Side-chain preferences of a minibinder against a CHY-type domain-containing protein

The target is a CHY-type domain-containing protein, modelled with this sequence: MQEYFGIGLDSSSRCYHYHTKLDIVALKCAVCQKYYACYKCHDALEEHCFAATKSDETFPVLCGSCRQMLTLKEYKTGFCPYCRMLFNPNCQRHDSIYFSKE

The starting design is an 80-residue minibinder: SQQQLEALLAEMQPMIASMAAQYRGMSREERARLNDENEERTKSYHRAFRRLYIAVGYGGPGAEEDEEEAARYLKKKKNQ

Predicted starting complex, target first:
């Protein structure tokens, strides 16, 4: 089962900073190679800024509800194709933090 | 409105359920092809969902604040 990290976590990767019903994804830091509930959680736990994953990263997103790893295209649909849970559509406003254009 | 958001979600459910059911029997390559075949439909639903979700207030303050926060974060990161 894939692990994820953060502050104030529940069982679906909701954290202290983002705790709405749909805040259920974790993002991979390209340096740590670990999934964090959000960039604020990452920066609180690590001594560097969140490193965006690049196009060669196969699974930049983790579904916190079912623990399945997702491709960027899967995440961008707005739901998990494995467990059917919807993602918070506002999280895509932070795409430039999490995902490099290359 | 909340009613419009709920109606959209009910409209999305059959598509989501169908894709999830197909995923269970597919290889990774087949799943990627399924996503590509449904790309415009899923993007269309996601755009509508996002618009309504923000309009009913679940998303919090406006998009410009989120984009400005991301820009400040990236600038701070570059300066280190």
């Amino acid at each position: 089962m894939q692990e994820y990290f953060g502050i104030g976590l529940d069982s679906s990767s909701r954290c202290y900073h983002y705790h709405t019903k749909l805040d259920i994804v974790a993002l991979k830091c390209a340096v740590c190679q670990k999934y964090y509930a959000c960039y604020k959680c990452h920066d609180a736990l690590e001594e560097h800024c969140f490193a965006a994953t690049k196009s060669d990263e196969t699974f930049p997103v983790l579904c916190g509800s079912c623990r399945q790893m997702l491709t960027l295209k899967e995440y961008k649909t707005g739901f998990c194709p494995y467990c059917r849970m919807l993602f918070n559509p506002n999280c895509q406003r932070h795409d430039s933090i999490y995902f490099s254009k290359e | 409105s909340q009613q419009q958001l709920e109606a959209l979600l009910a409209e999305m459910q059959p598509m989501i359920a169908s894709m999830a059911a197909q995923y269970r029997g597919m290889s990774r390559e087949e799943r990627a092809r399924l996503n590509d075949e449904n790309e415009e439909r899923t993007k269309s639903y996601h755009r509508a969902f996002r618009r309504l979700y923000i309009a009913v207030g679940y998303g919090g303050p406006g998009a410009e604040e989120d984009e400005e926060e991301a820009a400040r974060y990236l600038k701070k990161k570059k300066n280190q």

Every structure and every effect on binding described here comes from computation, not from experiment.

The first step, Y53→Q in helix 2 of the binder, is predicted to be strongly deleterious. Y53 rests against target L22 and P89, whereas the glutamine variant cannot be placed on the target with confidence. These nonpolar residues probably suit an aromatic ring better than a flexible, polar amide. The starting design remains the parent, on which the next mutation is made.

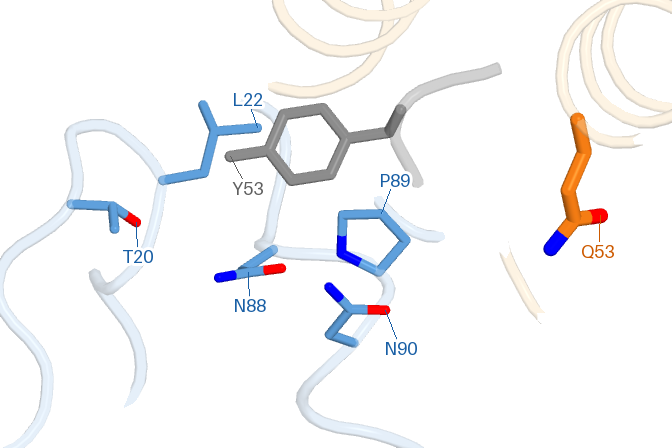
Y53→Q overlaid on the parent's pose, with the old side chain in gray, the new one in orange and target residues, including L22 and P89, in blue. Dashes in these pictures mark polar contacts in a single prediction; the description keeps to bonds found in a majority of the models.

The mutation E69→A, in helix 3, is expected to give a weaker binder and is dropped. E69 forms a salt bridge with target K40, which alanine has neither the charge nor the reach to maintain. That loss may explain why the variant has no reliable binding mode.

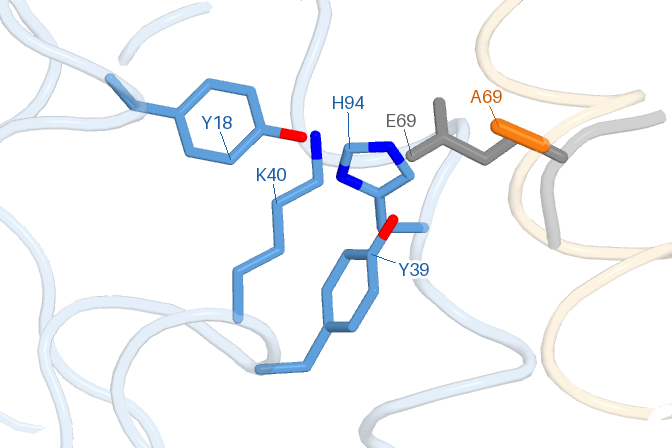
E69→A beside target Y18, Y39, K40 and H94.

In helix 2, N35→R is predicted to be beneficial. The asparagine only grazes target E74, while the longer, positively charged arginine lies against it and forms a salt bridge. This pairing appears to outweigh two losses elsewhere: the salt bridge from binder D36 to target K73, and the contact of binder T42 with target T77. The variant becomes the parent.

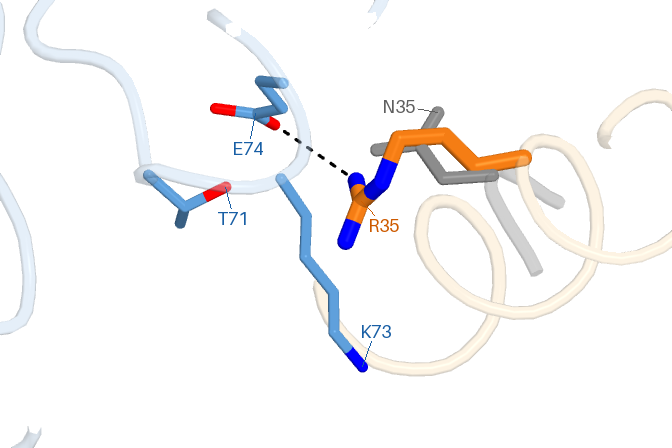
N35→R with target T71, K73 and E74.

With A20→Q in helix 1, the design is expected to be a much weaker binder, so alanine stays. Its methyl group sits against target R84, and no dependable complex emerges with glutamine. A plausible reading is that the helix approaches the target too closely here to admit the longer side chain.

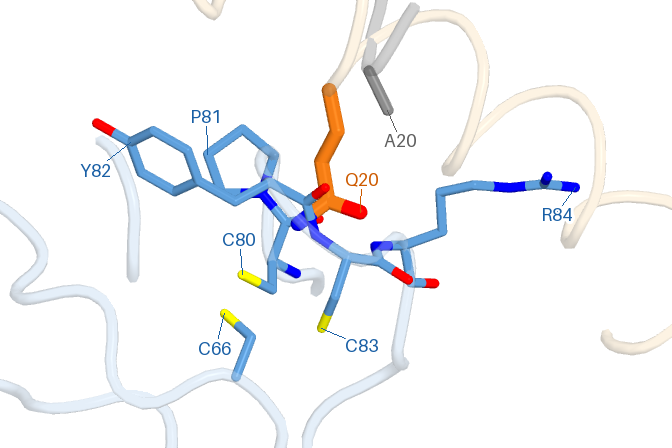
A20→Q superimposed on the parent's pose, near target P81, Y82 and R84.

E67→L, in helix 3, is predicted to be highly deleterious and is set aside. E67 forms a salt bridge with target R93 in the starting design but hardly meets it in the parent, and the leucine variant's placement is uncertain. So slight a contact does not explain the size of the effect, although a negative charge near R93 may matter.

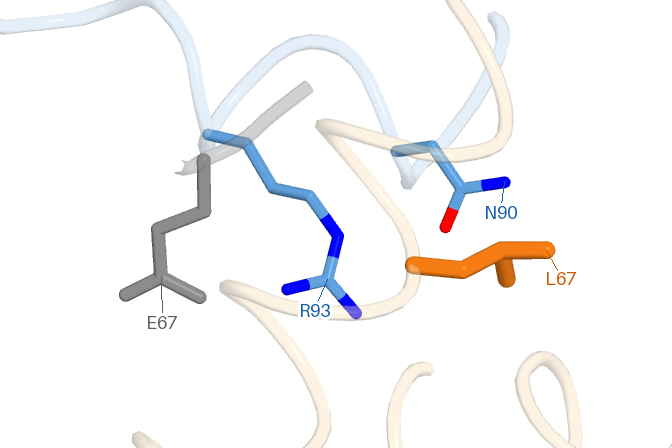
E67→L overlaid on the parent's pose, with target N90 and R93.

Further along helix 3, Y73→K is expected to yield a weaker binder. Y73 nestles among target Y39, D43, C49 and I97, and hydrogen-bonds to D43 and the backbone of F50. Lysine holds no lasting contact, despite a charge that could complement D43, which suggests that the site favors a ring bearing a hydroxyl. The binder also shifts: its G62 gains a backbone hydrogen bond with target H17 and its D66 a salt bridge with target K40, while its H46 leaves target T77 and G78 and its R50 loses a hydrogen bond to target Q92. The parent is unchanged.

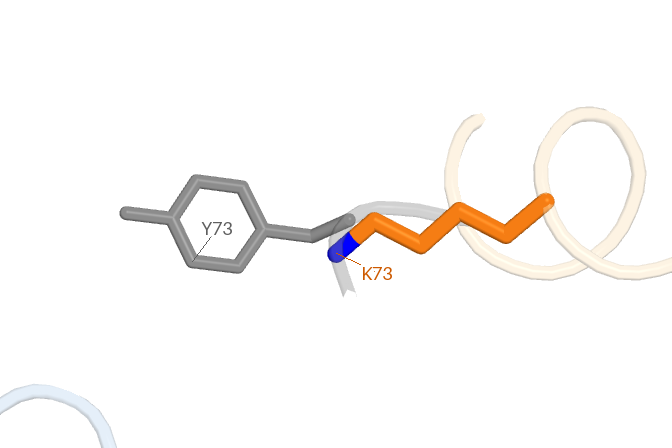
Y73→K with the parent laid onto the variant's pose and no target residue near enough to be drawn.

The next step, F49→H in helix 2, is predicted to be severely deleterious and is not kept. F49 covers a hydrophobic patch formed by target L22, L86 and P89. With histidine there is no convincing bound arrangement, probably because the smaller, more polar ring is costlier to bury against those side chains.

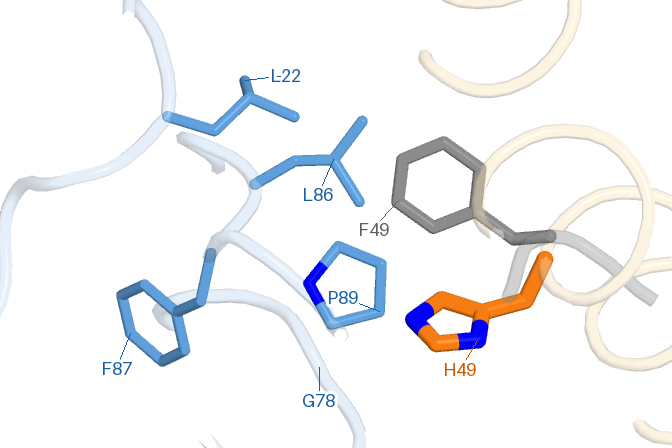
F49→H among target L22, L86, F87 and P89.

A much weaker binder is expected from Y23→W in helix 1, and tyrosine is retained. Y23 lies against target E74, P81 and Y82 and hydrogen-bonds to E74, whereas the tryptophan variant has no well-defined position on the target. Aromatic character alone seems insufficient, as the indole is bulkier and lacks the hydroxyl.

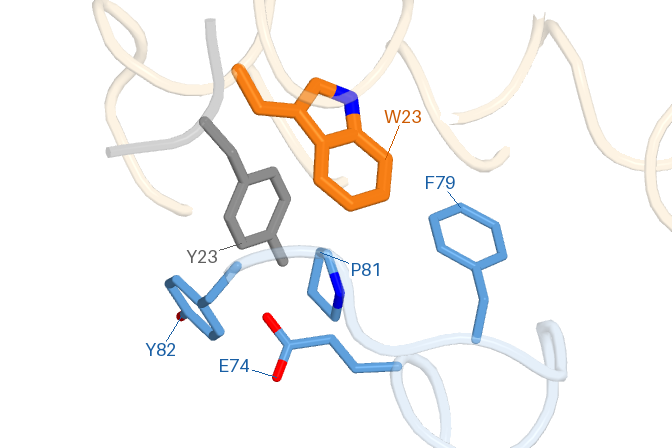
Y23→W with target E74, F79, P81 and Y82.

R50→I, in helix 2, is predicted to be neutral. In the parent, R50 touches target P89 and Q92 and hydrogen-bonds to Q92, but also brings its positive charge close to target R93. Isoleucine keeps only the P89 contact, while binder H46 gains a hydrogen bond to the backbone of target K76. That bond and the relief of repulsion may offset the losses. The parent keeps R50.

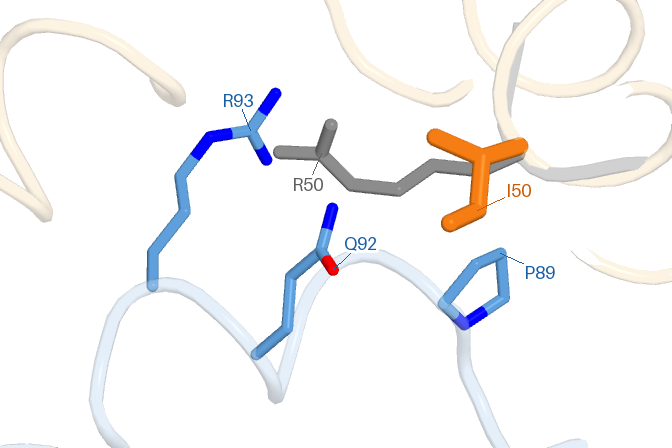
R50→I beside target P89, Q92 and R93.

In helix 1, R24→I is predicted to be strongly deleterious and is discarded. R24 leans on target Y82 and donates a hydrogen bond to its backbone. The short, branched isoleucine side chain cannot supply that bond, which may be why this variant is not docked with any certainty.

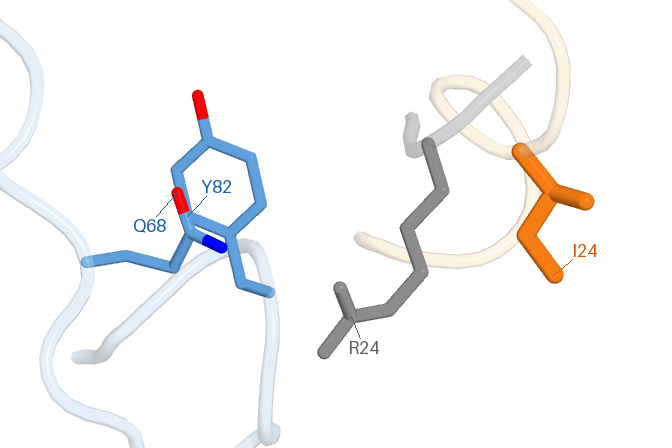
R24→I superimposed on the parent's pose, with target Q68 and Y82.

The variant carrying A17→T, also in helix 1, is expected to bind about as well as the parent and is not adopted. Alanine and threonine both merely brush target R84, so this peripheral position seems to have room for a slightly larger side chain without profiting from it.

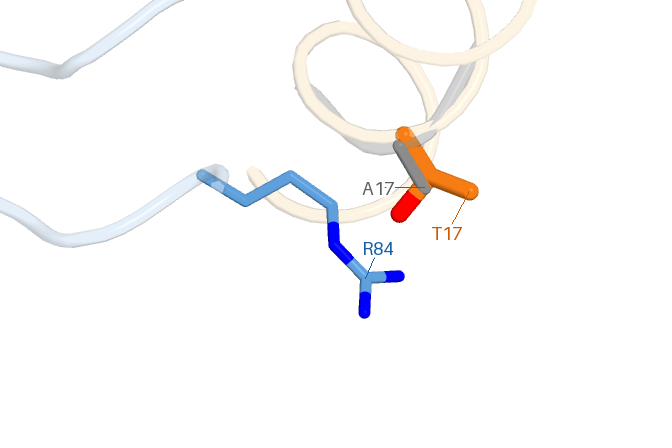
A17→T next to target R84.

One helical turn earlier, Q13→A is predicted to be neutral. Neither residue engages the target steadily, which fits a dispensable side chain. Contacts appear between binder T42 and target T77 and between binder E67 and target R93, but they bring no clear advantage, and the parent stands.

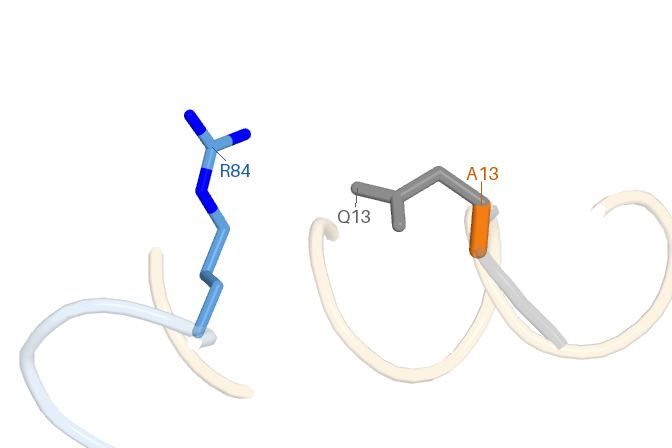
Q13→A shown with target R84.

Y53→M, back in helix 2, is expected to produce a far weaker binder and is rejected. The tyrosine's contacts with target L22 and P89 again give way to an unresolved binding mode. Because nonpolar methionine fares poorly, as polar glutamine does, the likely requirement is the broad, rigid ring and not simply hydrophobicity.

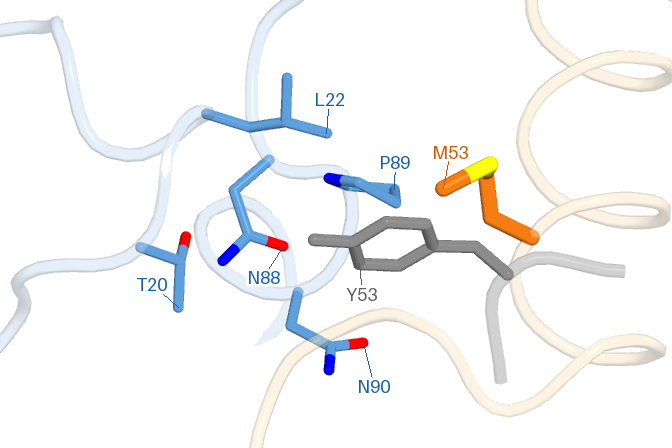
Y53→M with target T20, L22, N88, P89 and N90.

The mutation R50→L is predicted to be neutral and is not carried forward. Like isoleucine, leucine preserves the contact with target P89, gives up target Q92 and removes the charge near target R93. Binder Y53 and A63 pick up contacts with target N88 and R93, respectively, while binder H46 loses target T77 and G78. Together, the two substitutions suggest that an aliphatic surface against P89 is enough here.

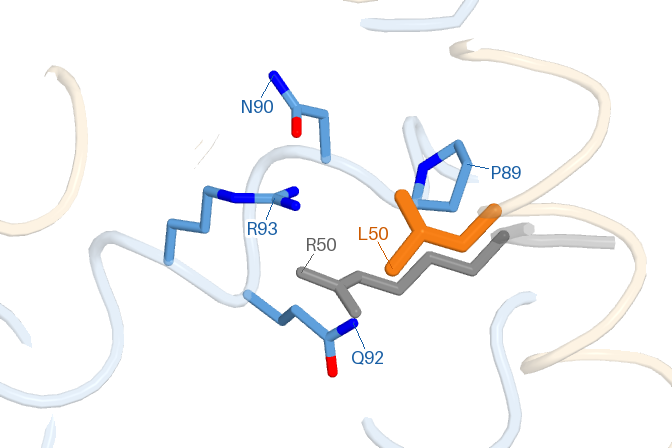
R50→L beside target P89, N90, Q92 and R93.

With K77→R in helix 3, the design is expected to be a stronger binder. Lysine contacts target C49 and hydrogen-bonds to the backbone of target F50. Arginine keeps both interactions, adds packing against target I97 and also bonds to the backbones of target S96 and I97. Its guanidinium group can serve several carbonyls at once, which probably accounts for the gain, even though binder H46 parts from target T77 and G78 and binder E69 loses a hydrogen bond to target Y39. R77 joins R35 in the parent.

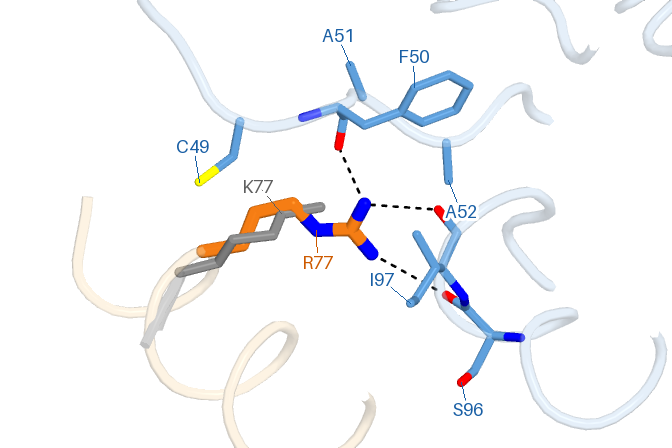
K77→R among target C49, F50, S96 and I97.

M15→F, in helix 1, is predicted to be beneficial and is kept. Local contacts do not explain this, since methionine only skims target F79 and phenylalanine makes no consistent contact. The effect may be indirect: binder R50 gains a hydrogen bond to the backbone of target P89, and binder D66 now touches and hydrogen-bonds to target Y18, although binder R31 loses its packing against target Y82.

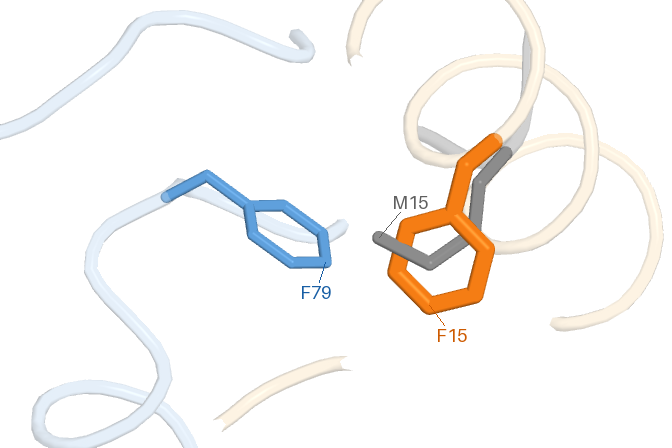
M15→F shown with target F79.

The best design overall combines N35→R, K77→R and M15→F. Its interface is modelled with confidence, and it is expected to be a much stronger binder than the starting design. Its sequence is: SQQQLEALLAEMQPFIASMAAQYRGMSREERARLRDENEERTKSYHRAFRRLYIAVGYGGPGAEEDEEEAARYLKKRKNQ

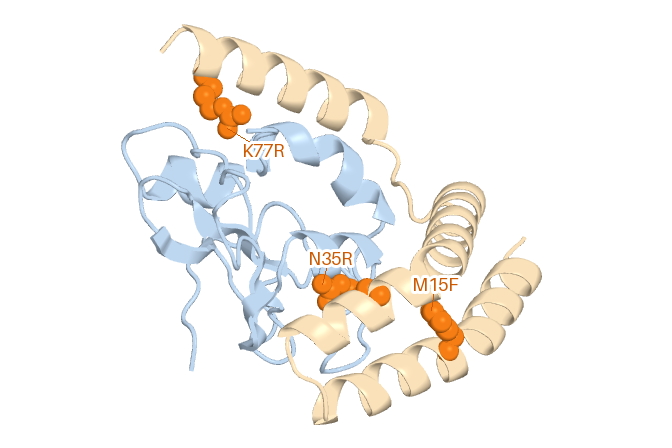
The whole final complex, with the target in pale blue, the binder in pale orange and binder F15, R35 and R77 as orange spheres.

Against this target, the predictions favor aromatic anchors on all three binder helices. Y23 supplies a ring and a hydrogen bond at target E74, F49 and Y53 cover the nonpolar surface around target L22 and P89, and Y73 packs and hydrogen-bonds at the site around target D43. Around these anchors, they favor arginine at binder position 35 to pair with target E74, and at 24 and 77 to reach the target backbone. Glutamate is preferred at 69, opposite target K40, and for less evident reasons at 67. Phenylalanine at 15 is favored without a direct contact.

Binder positions 13, 17 and 50 tolerate the substitutions tested. The changes to avoid, all predicted to weaken binding, are replacing the anchors (even with another ring at 23 or 49), putting a long side chain such as glutamine in place of A20, and exchanging the charged residues at 24, 67 or 69 for nonpolar ones.